How can a small protein grip a surface where greasy side chains lie among charged groups and exposed backbone? It has to cover the nonpolar patches without stranding polar atoms that would otherwise bond to water. That is the problem posed by this site on a BrnT family toxin from Aphanothecaceae. A structure prediction model supplies every structure and outcome here; none is measured.

Target sequence: MQIGYDPQKNQKNIVERGLPFDNVIFLNWEQALIRIDDRKDYGEVRYNAFAIGEDGKAYSVTFTIRGDVVWIISFRRARDKERRLYEQRS

Starting minibinder, 87 residues: MTEKEIIKLVKEIFQYNMIISIYSKPVEMAEDDPEEVKEDFKRKRKYHVRQLLKLLKKNGLGEKDWKKMVKKGIISENVFNLLKEEQ

In silico complex, binder last:
Amino acid sequence: MQIGYDPQKNQKNIVERGLPFDNVIFLNWEQALIRIDDRKDYGEVRYNAFAIGEDGKAYSVTFTIRGDVVWIISFRRARDKERRLYEQRS
Amino acid sequence: MTEKEIIKLVKEIFQYNMIISIYSKPVEMAEDDPEEVKEDFKRKRKYHVRQLLKLLKKNGLGEKDWKKMVKKGIISENVFNLLKEEQ
Repeated sequence: MQIGYDPQKNQKNIVERGLPFDNVIFLNWEQALIRIDDRKDYGEVRYNAFAIGEDGKAYSVTFTIRGDVVWIISFRRARDKERRLYEQRS
Repeated sequence: MTEKEIIKLVKEIFQYNMIISIYSKPVEMAEDDPEEVKEDFKRKRKYHVRQLLKLLKKNGLGEKDWKKMVKKGIISENVFNLLKEEQ
């Protein structure tokens, strides 16, 4: 099992956010909050992960599982309200 | 280069940690057996941690050096603990 993604989305994310999708591996996944994204029928199960990075900042990752691939759909800084929700769970 | 080999092993260990963590969450994962996935990737992680430990020892890098590597961000606290566990 490995990470996969659309290379054009990854390049856009690098240019616009400075966040290569490969860097999701460095997030604190042990303490991550993961929920199913059921707001829409995407034709697949999508997950939203909230996790703290090595820099102490909060990040949001949307991904799906496709066979033996963790497919990254988006990777961005979390919004302030998302961070507050995560902190309230502790 | 020894540095490149260390970085490669560390990245693979990080990837295995991510997969183990994802399948440890209370959220329902597709049709995979989460215990089988976790066990498979824990075995892969253990193998790669052992390879990293061998490489570090071959280059005369002990626990004191590993602590410096954590402070420099070369390895995480989790990787440090995995190395100690495999000693």

Residues belong to the binder unless marked as the target's. Each design edits the running best and is compared with it.

## Design 1

Is F14->L + M18->F predicted to make a better binder? In the first helix, F14 touches target I25 and F26, and M18 touches target I3, I25 and W29.

Prediction: No, comparable, so the starting design stays. L14 keeps the same partners, while F18 trades target I25 for V70. The patch seems to accept different nonpolar shapes.

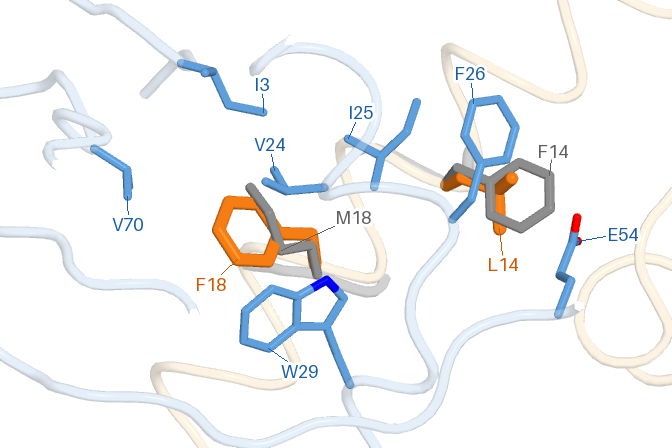
F14->L + M18->F near target I3, I25, F26 and W29, with old side chains gray, new ones orange and target residues blue. Throughout, dashed lines are the polar contacts of just the one model drawn; some don't hold up in repeat predictions, and the text doesn't count them.

## Design 2

Is K11->R + F14->Y + E77->K good or bad news? K11 and F14 both rest against target I25 and F26; E77, in the fourth helix, has no lasting contact.

Prediction: Good news: binding rises, and this becomes the running best. The partners are unchanged, so the contacts do not explain the gain.

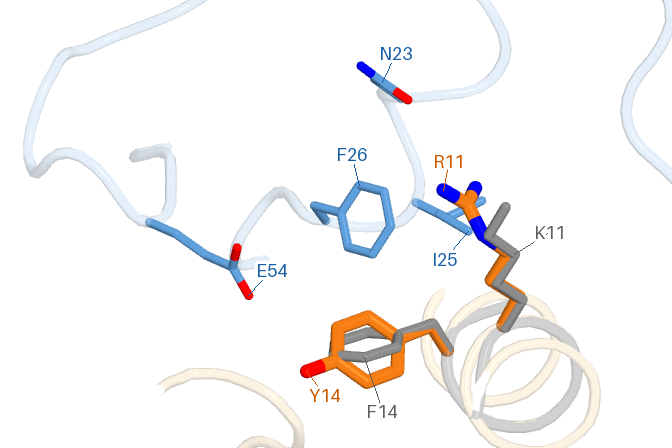
K11->R + F14->Y beside target I25, F26 and E54.

## Design 3

Is T2->S + Y23->F + F41->Y worth making? T2 sits off the interface, while Y23 and the second helix's F41 touch target M1.

Prediction: Not for binding; no change is expected, and the edits are dropped. F23 also reaches target I65, Y41 hydrogen-bonds to the target M1 backbone, and Y14 bonds to target E54. New contacts need not bring a gain.

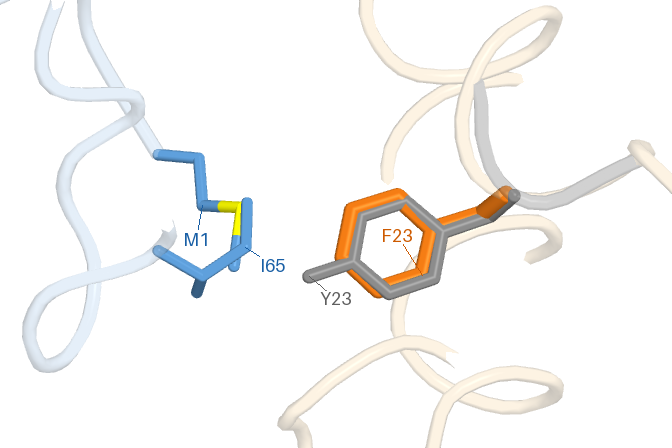
Y23->F with target M1 and I65.

## Design 4

Would M18->R + S21->G + Y23->F be worth keeping? M18 covers target I3, I25 and W29, S21 meets target W29, and Y23 meets target M1.

Prediction: No, binding declines steeply, and the model finds no convincing placement. Since F23 was tolerated in design 3, suspicion falls on burying a charge at 18 or loosening the helix with glycine.

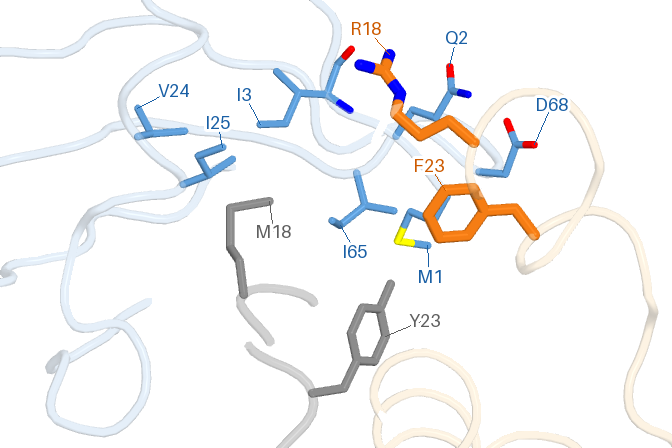
M18->R + Y23->F laid onto the earlier pose, near target M1, I3, I25 and I65.

## Design 5

Should Q15->R worry us? Q15, in the first helix, hydrogen-bonds to the target M1 backbone and touches target Q2.

Prediction: No, it should enhance binding, and it is carried forward. R15 keeps that bond and now lies against target I3, so its longer reach may help. Y14 also bonds to target E54, and S21 to the target E30 backbone.

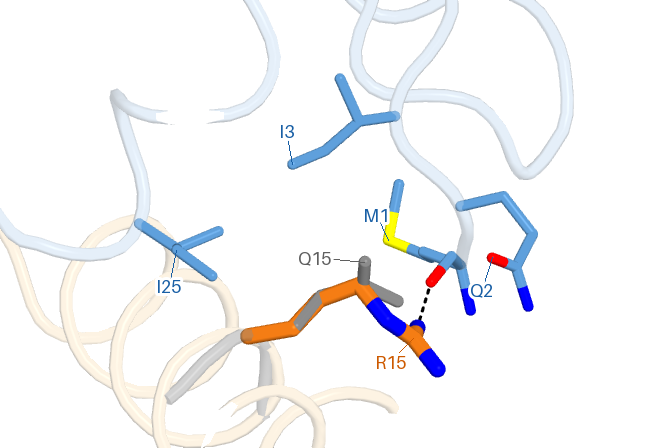
Q15->R beside target M1, Q2 and I3.

## Design 6

What would you anticipate from R11->H + Y14->L + I19->R? R11 and Y14 cover target I25 and F26, Y14 bonds to target E54, and I19 touches target M1.

Prediction: A large decline. The binder shifts, and positions 14, 15 and 21 lose their hydrogen bonds. The nonpolar partners of the edited residues remain, so a disturbed fit may be responsible, though no single edit can be blamed.

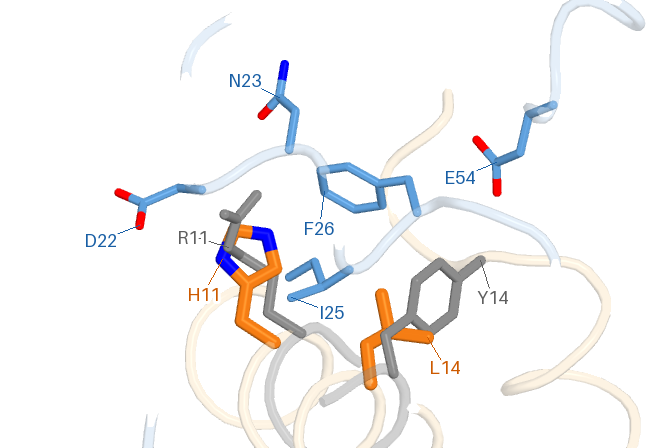
R11->H + Y14->L near target I25, F26 and E54.

## Design 7

Is K25->A + V27->Q + D32->N predicted to bind better? K25 hydrogen-bonds to the backbone of target W29, E30 and A32. V27 touches target I34, R35, I36 and Y47, and loop residue D32 grazes target I65.

Prediction: No, worse. A25 touches only target I34, Q27 and N32 have no lasting partners, and E28 loses its backbone bond to target Y47. Losing both polar anchoring and nonpolar cover probably costs binding.

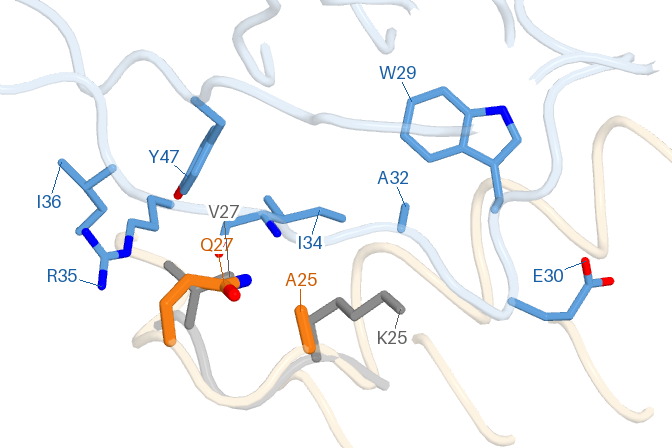
K25->A + V27->Q near target W29, E30, A32, I34 and Y47.

## Design 8

What news does E28->R + D32->H bring? E28 bonds through its backbone to target Y47, and D32 only brushes target I65.

Prediction: Good news: binding rises, and both edits stay. R28 keeps the backbone bond. H32 touches target M1 and hydrogen-bonds to target D68 and the G67 backbone. Removing acids near an acidic loop plausibly helps, but the edits are not tested separately.

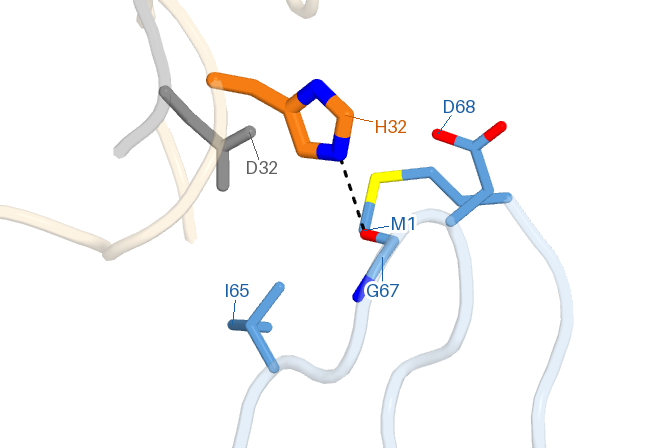
D32->H with target M1, G67 and D68.

## Design 9

Is K25->F worth a try? Besides bonding to the target backbone, K25 lies along target A32 and I34.

Prediction: Probably not; binding is expected to fall sharply. F25 touches target I34 and Y47 but cannot replace the hydrogen bonds, and M29 loses target Y47 and F63. Together with design 7, this suggests the backbone carbonyls here need a donor such as lysine.

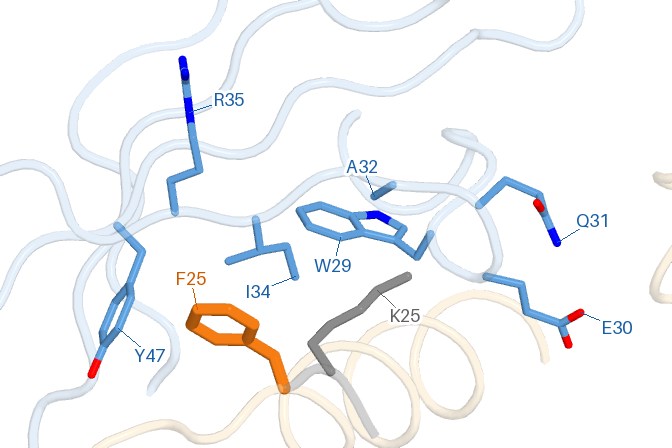
K25->F among target W29, E30, A32, I34 and Y47.

## Design 10

Would M18->I + F41->M earn a place? M18 sits against target I3, I25 and W29, and F41 against target M1.

Prediction: Not especially; binding barely changes, and neither is kept. I18 adds target V24 and M41 keeps target M1, while Y14 and R15 lose hydrogen bonds. Again, position 18 seems tolerant of nonpolar replacements.

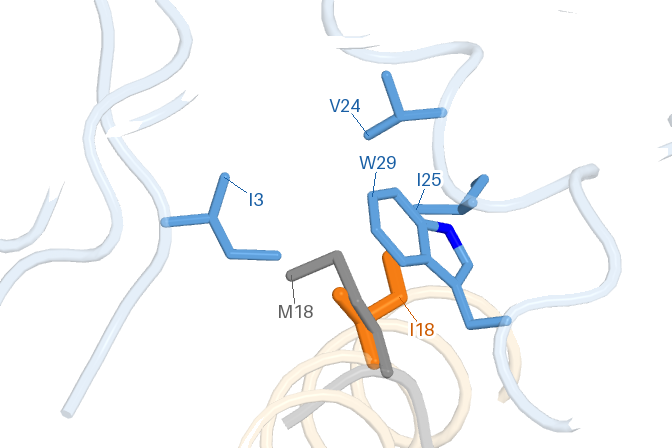
M18->I with target I3, V24, I25 and W29.

## Design 11

Is E31->H + F41->D + N78->R cause for concern? Loop residue E31 touches target I65, F41 touches target M1, and N78, in the fourth helix, grazes target E30.

Prediction: No, binding seems unaffected, and the running best stands. H31 keeps its partner, D41 bonds to the target M1 backbone, and R78 forms a salt bridge with target E30. Water may compete too well for these bonds to add much.

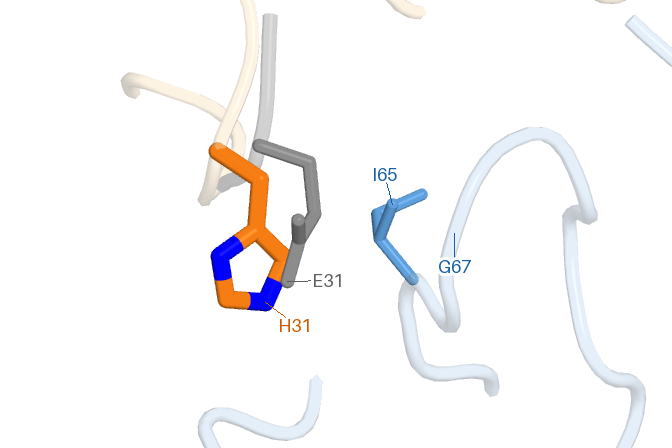
E31->H near target I65 and G67.

## Design 12

What do you expect of R11->E + E31->R + N78->Y? R11 covers target I25 and F26, E31 touches target I65, and N78 brushes target E30.

Prediction: A steep decline. R31 forms a salt bridge with target D68, but E11 loses target F26, and R15 and H32 lose target M1. An acid at 11 may sit poorly near target D22, though it is not tested alone.

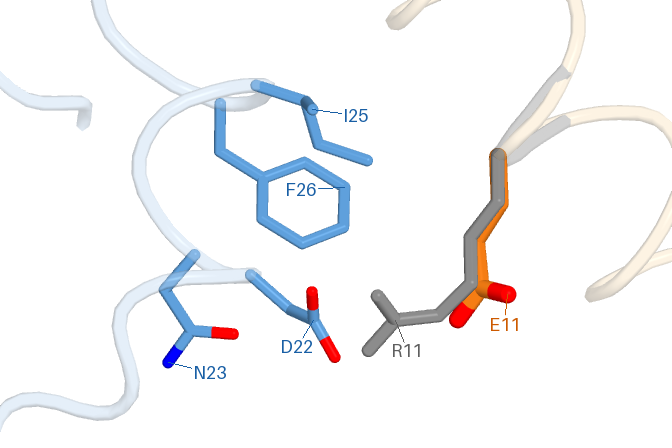
R11->E near target D22, I25 and F26.

## Design 13

Is P26->L + D33->E + F41->Y predicted to be the better binder? Neither P26, in the first helix, nor loop residue D33 has a lasting contact; F41 touches target M1.

Prediction: Yes, better, and all are carried forward. The binder resettles, with L26 against target Y47 and I65, Y41 bonded to target Y47, and E33 still free. Leucine may help by adding nonpolar cover and restoring the backbone NH that proline lacks.

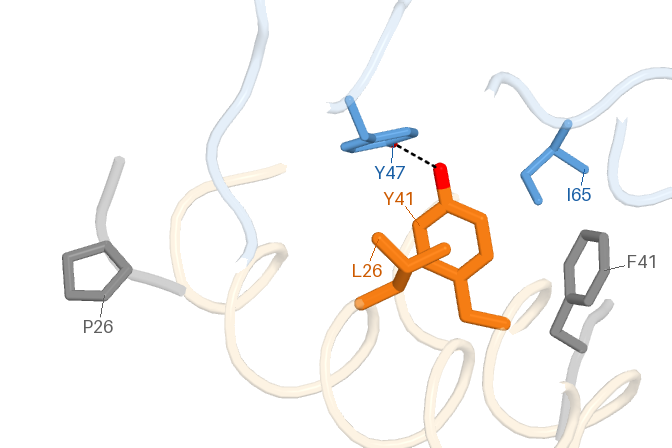
P26->L + F41->Y by target Y47 and I65, with the old binder laid onto the new pose.

## Design 14

Is Y14->N + M29->F welcome news or not? Y14 covers target I25 and F26 and bonds to target E54; M29 now lies on target I34, R35 and Y47.

Prediction: Unwelcome: binding suffers badly. N14 loses its hydrogen bond, and F29 merely grazes target I36. A rigid ring may not fit where flexible methionine does, but either edit could be responsible.

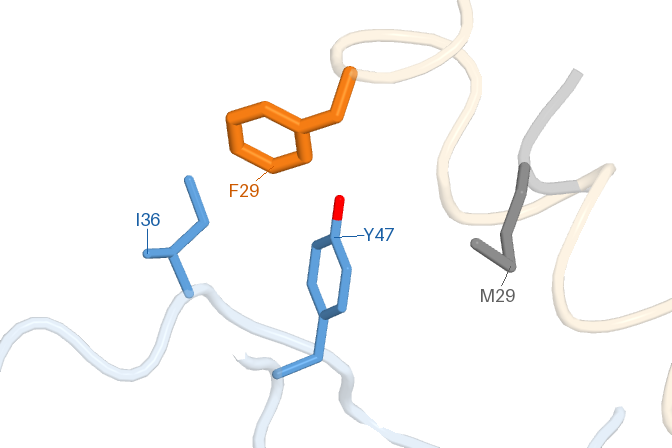
M29->F near target I36 and Y47, with the old binder laid onto the new pose.

## Design 15

Does N78->H pay off? N78 makes only glancing contact with target E30.

Prediction: Not for binding; no change is expected, so N78 stays. H78 is just as peripheral, which probably explains the indifference.

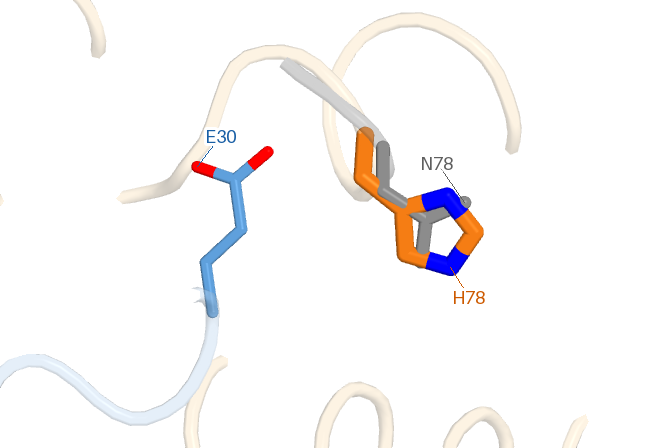
N78->H beside target E30.

## Design 16

Would L26->I + M29->F + K77->R be worth adopting? L26 spans target Y47 and I65, M29 touches target I34, R35 and Y47, and K77 brushes target E30.

Prediction: No, binding drops sharply. I26 loses target I65, F29 and R77 have no lasting partners, and Y41 and K44 lose their hydrogen bonds. M29->F is shared with design 14, making it the leading suspect.

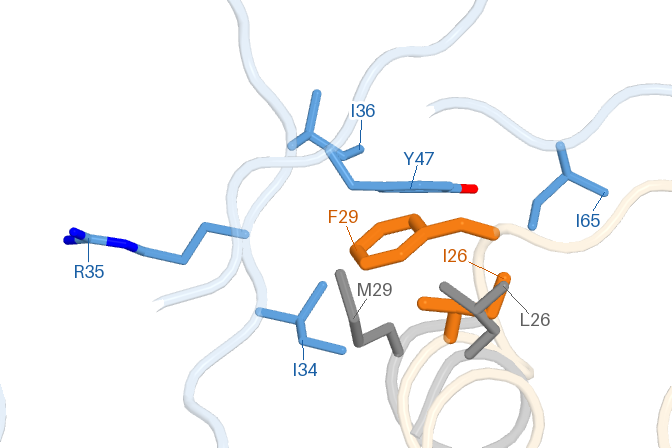
L26->I + M29->F near target I34, R35, Y47 and I65.

## Design 17

Need we worry about Y41->H? Y41 hydrogen-bonds to target Y47.

Prediction: No, it seems to leave binding alone, and Y41 stays. H41 has no lasting contact, so that bond appears dispensable. This points toward L26 as the likelier source of the predicted gain in design 13.

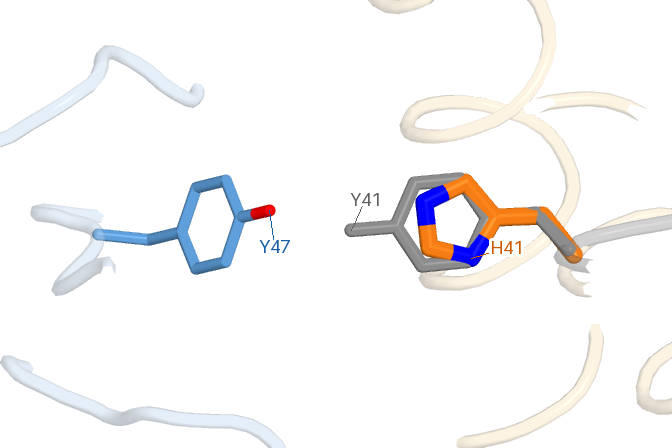
Y41->H beside target Y47.

## Design 18

What outcome would you anticipate for R15->F + K44->R + K77->L? R15 lies on target I3 and I25, K44 in the second helix bonds to the target G67 backbone, and K77 grazes target E30.

Prediction: Essentially no change, and the edits are not kept. F15 touches target Q2 and I3, R44 only brushes target G67, and L77 is free. Reaching target I3 may matter more than charge at 15.

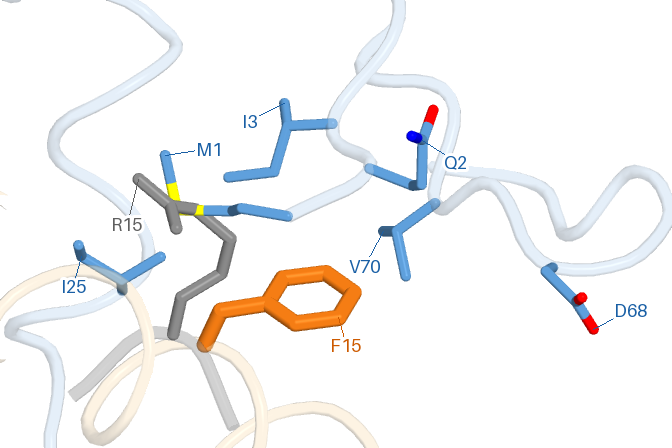
R15->F near target Q2, I3 and I25.

## What does this target want?

Design 13 is the overall best, predicted to bind far better than the start and modelled with a confident interface. It carries K11->R + F14->Y + Q15->R + P26->L + E28->R + D32->H + D33->E + F41->Y + E77->K.

Final sequence: MTEKEIIKLVREIYRYNMIISIYSKLVRMAEHEPEEVKEDYKRKRKYHVRQLLKLLKKNGLGEKDWKKMVKKGIISKNVFNLLKEEQ

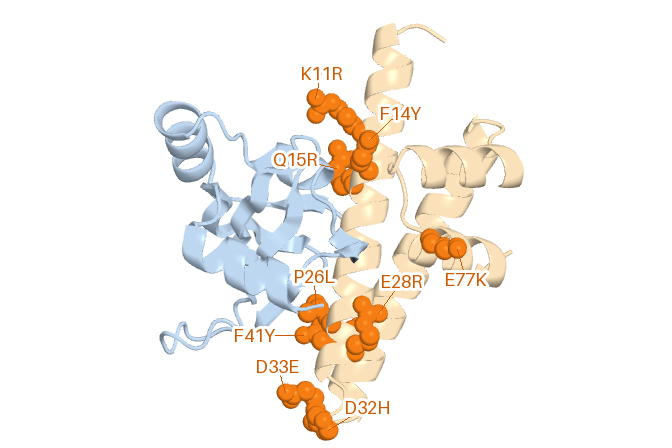
The final complex, with the target pale blue, the binder pale orange and side chains that differ from the start as orange spheres.

The predictions favor an interface carried by the first helix. They favor arginine at 11 and tyrosine at 14 over target I25 and F26, a large side chain at 15 reaching target I3, and nonpolar residues at 18 and 22 against target W29. Further along, they favor lysine at 25 bonding to the target backbone, leucine at 26 across target Y47 and I65, and methionine at 29 on target I34 and Y47. Positions 41 and 78 appear forgiving.

The clearest thing to avoid is trading the lysine at 25 for a nonpolar ring. On evidence from combined edits, the predictions also disfavor an acid at 11, a charge at 18, glycine at 21 and phenylalanine at 29.